# Side-chain choices for a nanobody against an alpha/beta hydrolase

The target is an alpha/beta hydrolase from Flavobacteriaceae, possibly one domain of it.

Target sequence: MKENKPKHQQSLEIPKVILFTARLFEKISPELATQFAMKLFTTPIRYKIPKREFEMDRNSQQELLEIPAIQKKVMLYQYGTGDKKVLLVHGWGGRGTQLVKIADEFLKMGYQVFSFDAPAHGKAPGKTSNMTEFIAAILEIEKKYGPFEYAVGHS

Starting nanobody, numbered sequentially rather than by an antibody scheme: QVKLEESGGGSVQAGGSLRLSCAASGHTSRRYVMGWFRQVPGKEREGVARITFNGVYTWYADSVRDRFTISQDNAKNTVYLQMNSLKLEDTAIYYCTLAPWGSVPRTDTDGVWGQGTQVTVSS

Predicted complex (target, then binder):
């Protein structure tokens, strides 16, 4: 059996201009270099929706949801219908349809699937985010739409 | 204001079939889920079947899976519940429901309920 690199792996290449800029800032001021690095780590790249996610994207109910604790909005996805609910949480740089394969399995088991685009991801507004904002979104969604039988996250 | 009108209930012998209909009148400004709950007197209402407004997703309670089929006619704003191979335990009042997508209307006040239609299965 051959082992290949994952086909869906998103390659992260750091453009030479970013590396040069970071080194220039470090030469001028360590504070500028630190601020530049923090900006990079909190700014996700918005990738196109892959074909395998089109059905979930087309056939979900989608709406912007206010998250008061962070004064930001997320894009809420509601997929299928069911007696019980599951919440899916995408990984950094992902989107609310990222876990479509898991979503489809939960539909087969009779669950309604909820997911969301975190701030600055997918269709949600904003340019930056962090893990605290993912948690705040999860808590607000649980408050408004819970209880969920499971929550499943992507790393 | 949305109103729901159920029809098609009645009496049938075990093993028989019935088809329930629920027509929605009035305007809804949201995408919705329609479906059926049932209630045996003295017990809590339980979900039977649901269908999303676009007809793509359905859900069935385990007790009715493979015997009941929910369907819709969007042109008439009507959902149907085809109940086959009816059992004594299917005897209940069946309520049509309409709620915003993402709501589970068992105790939720933002859903609409019909007045109910009696289904009686006898041996």
């Amino acid at each position: 059996m051959k082992e290949n690199k994952p086909k869906h792996q998103q390659s992260l290449e750091i453009p030479k201009v970013i590396l040069f800029t970071a080194r220039l800032f470090e030469k001028i001021s360590p504070e500028l270099a630190t601020q530049f690095a923090m900006k990079l780590f909190t700014t996700p790249i918005r990738y196109k929706i892959p074909k395998r996610e089109f059905e979930m994207d087309r056939n979900s109910q989608q709406e912007l949801l206010e998250i008061p604790a962070i004064q930001k909005k997320v894009m809420l996805y509601q997929y299928g219908t069911g007696d019980k609910k599951v919440l899916l949480v995408h990984g950094w740089g992902g989107r609310g349809t990222q876990l479509v394969k898991i979503a489809d399995e939960f539909l087969k088991m009779g669950y309604q699937v909820f997911s969301f685009d975190a701030p600055a991801h997918g269709k949600a507004p904003g340019k930056t985010s962090n893990m605290t904002e993912f948690i705040a979104a999860i808590l607000e969604i649980e408050k408004k739409y819970g209880p969920f039988e499971y929550a499943v996250g992507h790393s | 204001q949305v109103k729901l009108e159920e029809s098609g209930g009645g009496s049938v012998q075990a093993g028989g079939s019935l088809r329930l209909s629920c027509a929605a009148s009035g305007h809804t400004s949201r995408r919705y889920v329609m479906g059926w709950f049932r209630q045996v007197p003295g017990k809590e209402r339980e979900g039977v079947a649901r269908i999303t407004f676009n007809g793509v997703y359905t859900w069935y309670a385990d007790s009715v899976r493979d015997r009941f089929t929910i369907s819709q006619d969007n042109a008439k704003n009507t959902v149907y519940l085809q109940m086959n191979s009816l059992k004594l335990e299917d005897t209940a009042i069946y309520y049509c429901t309409l709620a915003p997508w993402g709501s589970v209307p068992r105790t939720d006040t933002d859903g609409v309920w019909g007045q109910g239609t009696q289904v009686t299965v006898s041996s």

Every structure and binding outcome here is a computer prediction, not a measurement.

## CDR2 and the target loop around T81

If W59→E and G102→H go into the binder, is the predicted complex more or less stable?

Result: Far less stable. In the starting binder, W59 of CDR2 lies against target T81, G82, D83 and G110, while G102 of CDR3 grazes target Q78, K85, Q112 and F114. The variant cannot be placed reliably. Glutamate may repel target D83, and histidine may crowd a space that suits glycine, but the effects cannot be separated. The starting design remains the current lead.

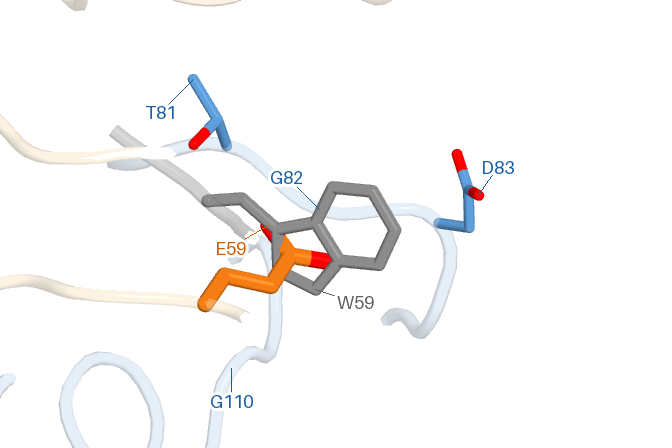
Binder W59→E beside target T81, G82, D83 and G110, with the old side chain gray, the new one orange and target residues blue. In every panel, a dashed line is a polar contact in that particular model; the text follows the consensus of the predictions, so the two can differ.

Suppose someone claims that T58→S in the binder impairs predicted recognition of the target. Is that true?

Result: True, recognition is predicted to suffer. Binder T58 only brushes target T81, yet removing its methyl group leaves no dependable binding arrangement. So faint a contact explains little, although the branched threonine may help CDR2 hold its shape. Threonine stays.

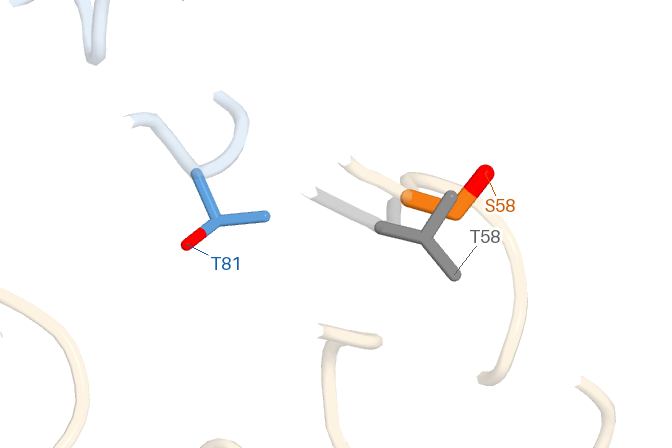
Binder T58→S next to target T81.

What would you expect the binder mutations T52→F and G102→S to do to binding strength, if anything?

Result: They are predicted to weaken it greatly. In the current lead, T52 rests against target T81, and G102 skims the surface near target Q78 and Q112. Both replacements add bulk, so crowding is plausible, but the variant gives no trustworthy structure in which to check. Neither is kept.

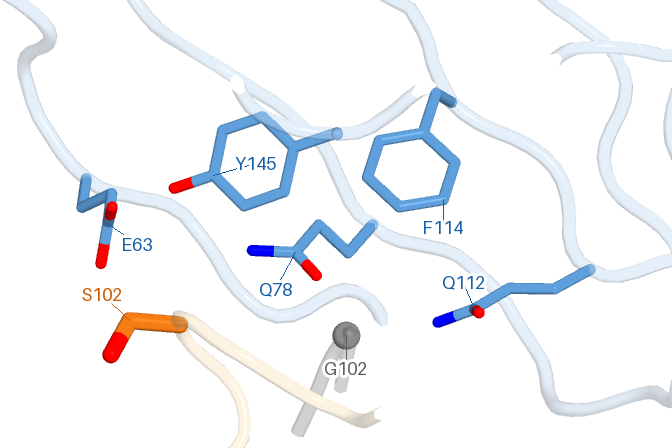
Binder G102→S laid onto the earlier design's pose, near target Q78, Q112 and F114.

## CDR1, the aromatic contacts and their neighbours

With R31→K and Y57→F in the binder, does the modelled complex gain or lose stability?

Result: It gains stability, and this variant becomes the current lead. In CDR1, lysine keeps arginine's contact with target Q61 but loses its hydrogen bond. In CDR2, phenylalanine meets target N59, Y79, G80 and L107 just as tyrosine does, suggesting that the ring supplies this packing.

Elsewhere, the backbone of binder W101 gains a hydrogen bond to target Q78, and binder R106 gains a salt bridge with target D83. These may account for the improvement, though neither mutation can take the credit alone.

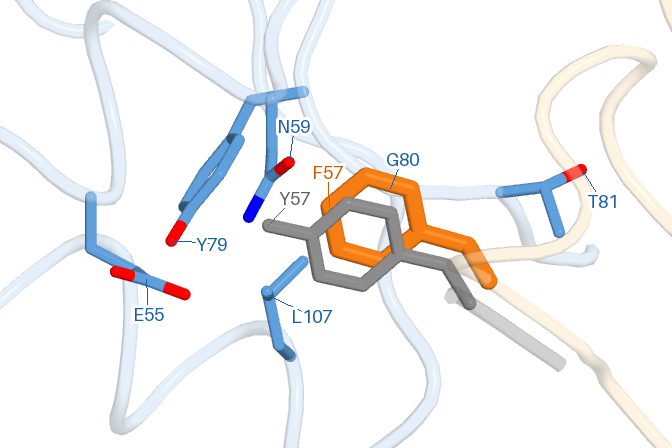
Binder Y57→F among target N59, Y79, G80 and L107.

True or false: K31→Y and W101→L in the binder impair predicted recognition?

Result: True, and the predicted loss is large. Binder Y31 still touches target Q61, and L101 touches target Q61 and Q78. However, the hydrogen bonds from binder W101 to target Q78 and the G80 backbone disappear, as does a salt bridge between binder R50 and target D83. Leucine lacks tryptophan's broad ring and its hydrogen-bonding nitrogen, which may be part of the cost. Both mutations are dropped.

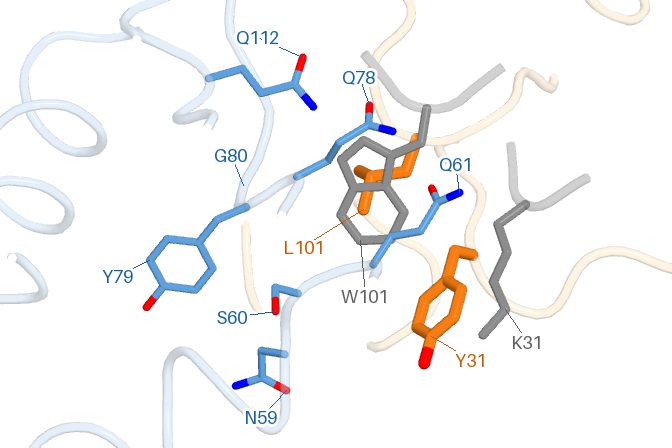
Binder W101→L and K31→Y near target Q61, Q78 and G80.

How do you expect binding strength to respond to V33→N and F57→Y in the binder?

Result: Predicted binding becomes much weaker, so the current lead stands. Binder V33 in CDR1 makes only glancing contact with target T81, whereas N33 hydrogen-bonds through its backbone to target Q61, and the nanobody shifts. Binder Y57 keeps target Y79, G80 and L107 but loses N59. Binder T52 and F53 find new contacts, while W101 loses its bond to the target G80 backbone. The rearrangement seems to cost more than it returns.

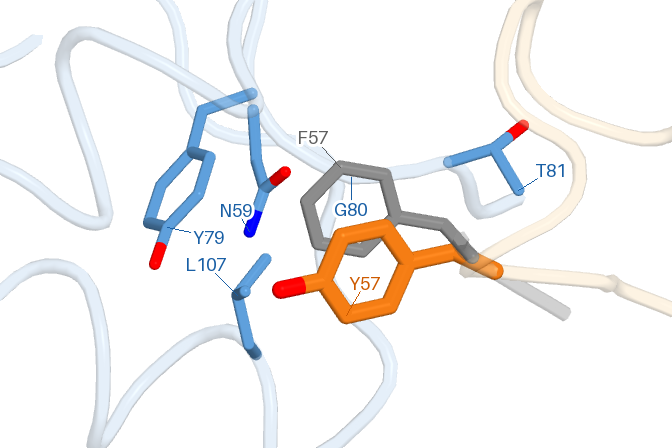
Binder F57→Y with target N59, Y79, G80 and L107.

If the binder takes K31→H and G102→N, is the computed complex more or less stable?

Result: Much less stable, and neither mutation is retained. The current lead sets K31 against target Q61 and G102 close to the target's strands, while the variant has no convincing placement. Histidine, serine and asparagine at binder position 102 all accompany large predicted losses. This hints that glycine's size or flexibility matters, although each comes with another mutation.

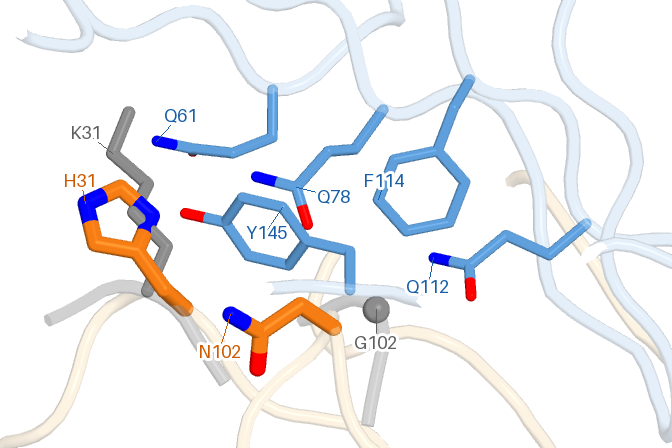
Binder G102→N and K31→H near target Q61, Q78, Q112 and F114.

Consider the statement that binder V33→N alone impairs predicted recognition. Does it hold?

Result: It holds, though the predicted loss is smaller than with F57→Y alongside. Binder N33 bonds to target Q61 through both backbone and side chain, and binder R50 gains a hydrogen bond to target T81. But the nanobody shifts again: its K31 leaves target Q61, its W59 leaves target G110, and its W101 backbone loses the bond to target Q78. New hydrogen bonds apparently need not pay for the contacts they displace. Valine stays.

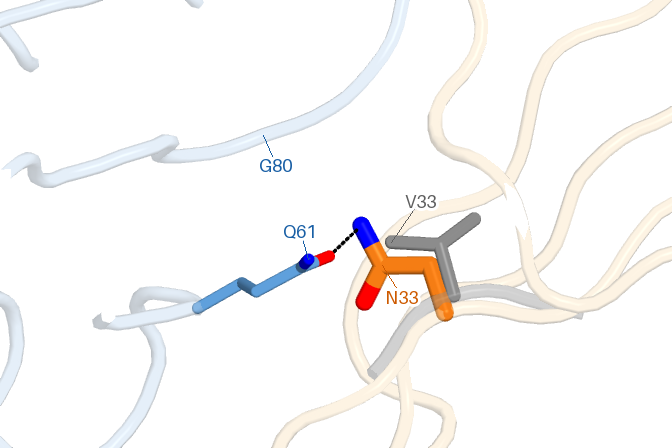
Binder V33→N near target Q61 and G80, with the old binder laid onto the new pose.

## CDR2 and CDR3 along target Y79 to D83

What, if anything, should T52→S and R106→S in the binder do to predicted binding?

Result: They are expected to weaken it severely. The first trims the side chain resting on target T81, and the second removes the positive charge paired with target D83. No reliable complex emerges. Losing the salt bridge is a reasonable explanation, but the lost methyl group may matter too. The current lead is unchanged.

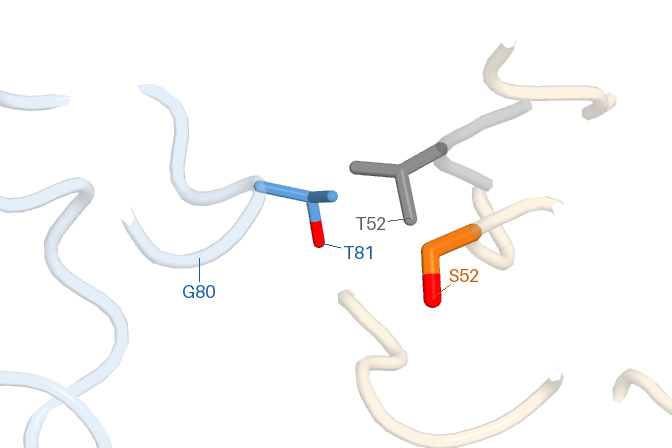
Binder T52→S beside target G80 and T81.

Put F57→Y and V104→T into the binder: is the predicted complex more stable or less?

Result: More stable, making this variant the current lead. Binder Y57 keeps the ring contacts with target N59, Y79, G80 and L107. In CDR3, V104 only grazes target G82, D83 and Q112, whereas T104 settles against D83. Threonine has valine's shape with a polar hydroxyl, which plausibly suits an acidic neighbour.

The backbones of binder G102 and R106 gain hydrogen bonds to target Q78 and D83 respectively, and binder P105 meets target G82. In exchange, binder R50 releases target G82 and D83, and binder W59 leaves target T81. Since F57→Y also appears in a poorer variant, crediting T104 is tempting, but no variant isolates it.

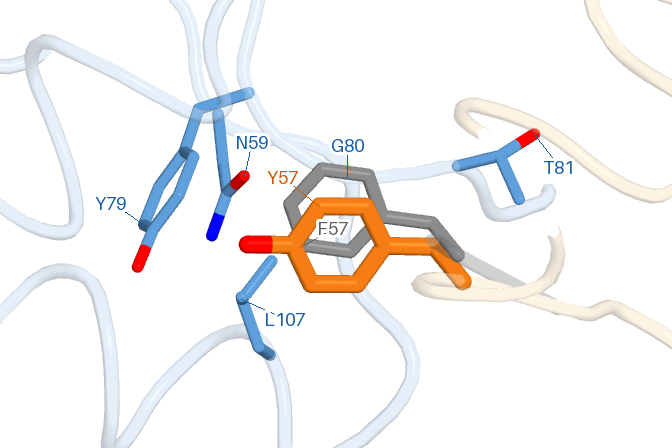
Binder F57→Y against target N59, Y79, G80 and L107.

Is it true that Y57→K in the binder impairs modelled recognition?

Result: True, the predicted impairment is large. Tyrosine spreads a flat ring across target N59, Y79, G80 and L107. Lysine offers a flexible, charged chain, probably a poor match for this partly hydrophobic patch, and the variant finds no well-defined position. Tyrosine is kept.

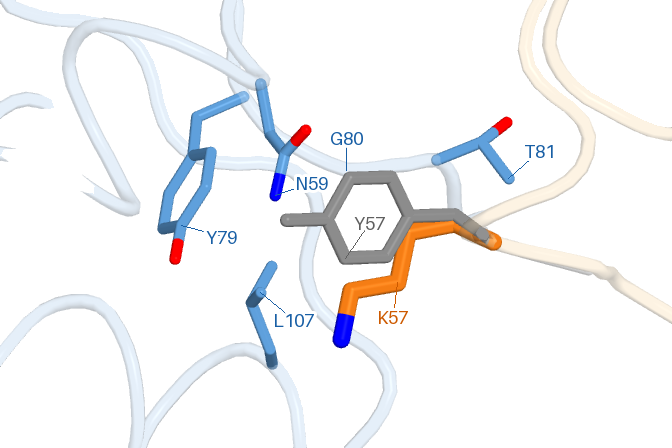
Binder Y57→K laid onto the earlier design's pose, near target N59, Y79, G80 and L107.

## The CDR3 loop and the patch at target Y79

What change in binding strength, if any, do you expect from binder A99→P?

Result: Predicted binding strengthens, and this variant becomes the current lead. Neither alanine nor proline at this CDR3 position makes lasting contact with the target. Binder T52 gains contact with target G80, while binder W101 loses its hydrogen bond to that residue's backbone. This exchange does not clearly explain the gain. Proline restricts the backbone, so it may favor a loop shape suited to binding.

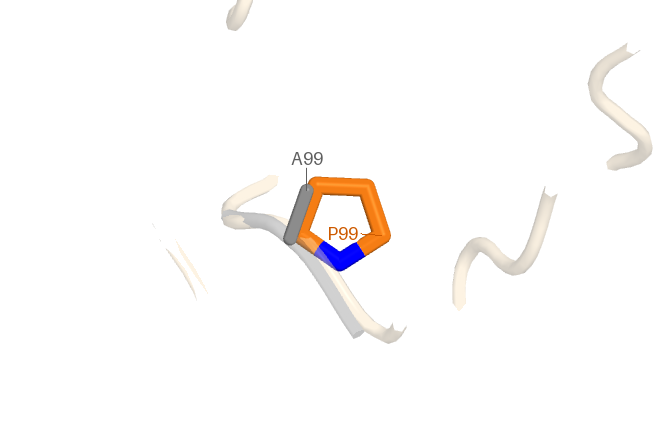
Binder A99→P, with no target residue close enough to be drawn.

Would S29→P and S103→N in the binder raise or lower the computed stability of the complex?

Result: They lower it sharply, leaving no credible arrangement, and both are discarded. Binder S29 in CDR1 has no persistent target contact, while S103 bonds to target Q112 through its backbone. Asparagine could in principle keep that bond, so the contacts give no clear cause. Extra bulk in CDR3 or a proline distorting CDR1 could be responsible.

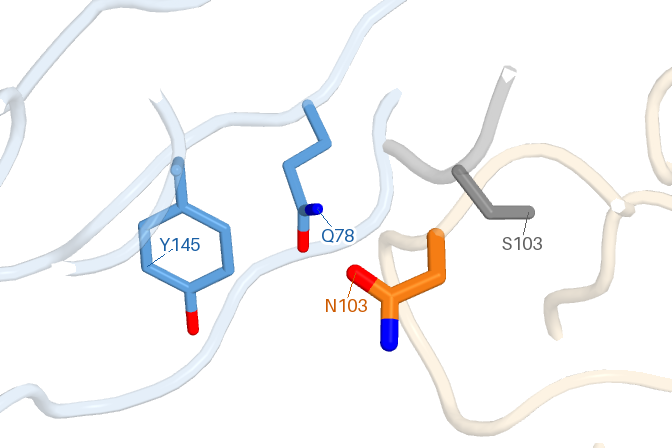
Binder S103→N laid onto the earlier design's pose, with target Q78 and Y145.

Take the claim that W101→D and P105→H in the binder impair predicted recognition. Do you agree?

Result: The claim holds, with a large predicted loss. In the current lead, W101 covers target Q61 and Q78, and P105 sits against target G82 and D83. Neither replacement keeps a steady contact. The nanobody moves, bringing its Y32 to target N59, Q61 and Q78, but breaking the hydrogen bonds from its W59 to target D83 and its G102 backbone to target K85. The original rings probably help seat CDR3, and both stay.

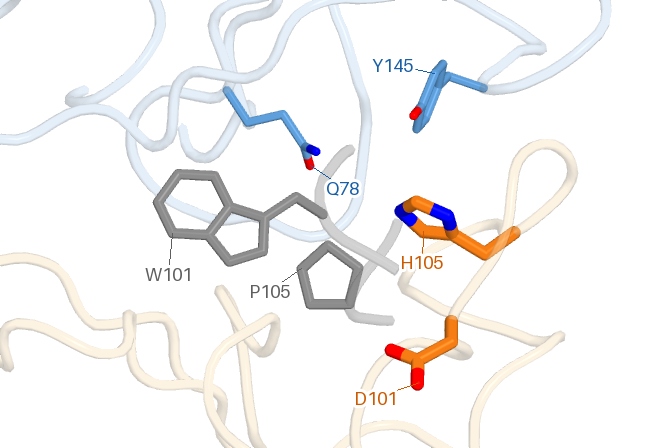
Binder W101→D and P105→H with target Q78 and Y145, the old binder laid onto the new pose.

What effect on binding strength would you predict for binder Y57→R?

Result: Binding is predicted to be far weaker, so tyrosine remains. In the current lead, Y57 hydrogen-bonds to target Y79 and nestles against Y79, G80 and L107. Arginine can also donate hydrogen bonds, yet the variant cannot be positioned with confidence. Together with the lysine result, this suggests that the patch prefers a neutral aromatic ring to a long, positive side chain.

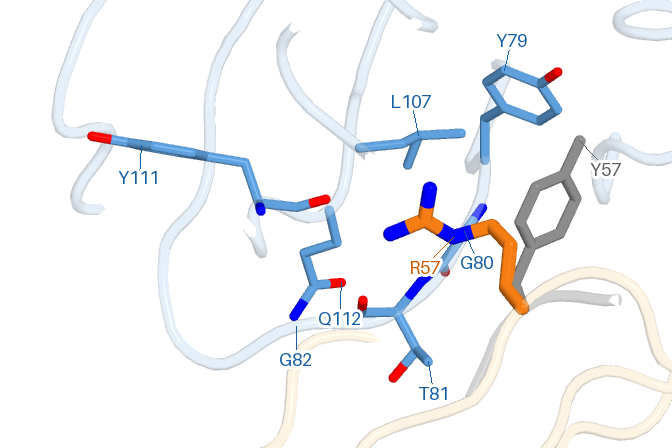
Binder Y57→R laid onto the earlier design's pose, near target Y79, G80 and L107.

If P105→I and R106→I enter the binder, is the modelled complex more or less stable?

Result: Far less stable, and neither is adopted. Binder P105 lies against target G82 and D83, while binder R106 holds D83 through packing, a backbone hydrogen bond and a salt bridge. Isoleucine supplies neither proline's backbone constraint nor arginine's charge. Either loss might explain why no dependable complex forms.

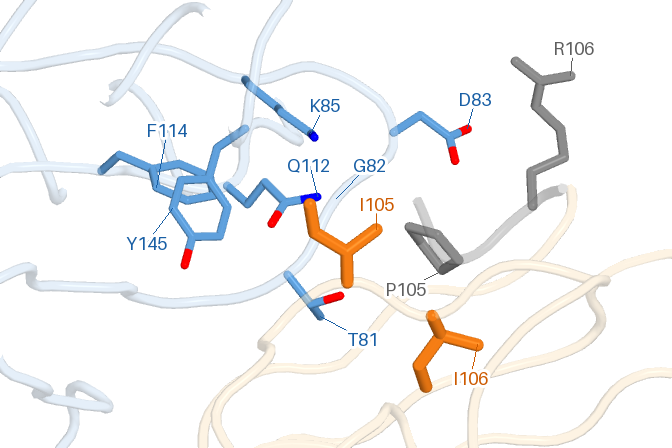
Binder P105→I and R106→I laid onto the earlier design's pose, near target G82, D83 and K85.

## The whole interface

The best design overall carries R31→K, A99→P and V104→T, with position 57 back to tyrosine. It is predicted to bind far better than the start, with moderate confidence in the modelled interface.

Final sequence: QVKLEESGGGSVQAGGSLRLSCAASGHTSRKYVMGWFRQVPGKEREGVARITFNGVYTWYADSVRDRFTISQDNAKNTVYLQMNSLKLEDTAIYYCTLPPWGSTPRTDTDGVWGQGTQVTVSS

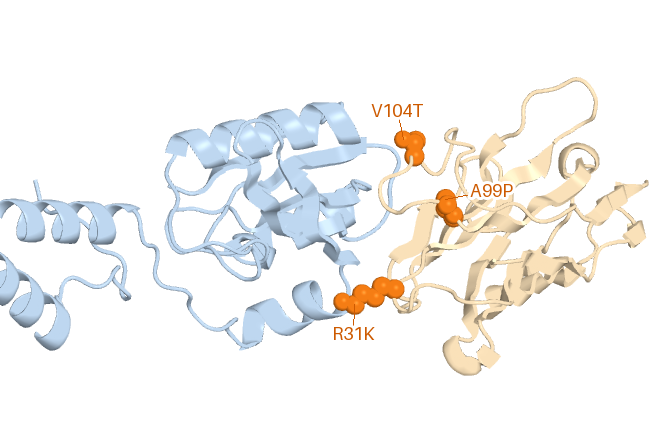
The whole final complex, with the target pale blue, the binder pale orange and side chains that differ from the start as orange spheres.

What does this target want from a binder? The predictions favor an aromatic ring at binder position 57, tyrosine or phenylalanine, against target Y79, G80 and L107. They also favor binder W101 over target Q61 and Q78, supported by binder K31 at target S60 and Q61 and by binder F53 and N54 at target N59.

Around target D83, they favor a positive side chain at binder position 106, accompanied by W59, a small polar T104 and P105. Small residues at binder positions 102 and 103 appear to let the backbone bond to target K85 and Q112, while proline at 99 seems to help indirectly. Binder T52 rests on target G80 and T81.

The clearest things to avoid in the binder are a positive charge at 57, asparagine at 33 and serine at 58, each tested alone. With less certainty, because the mutations come in pairs, the predictions also discourage enlarging G102, replacing T52, W59, W101 or P105, and removing the charge of R106.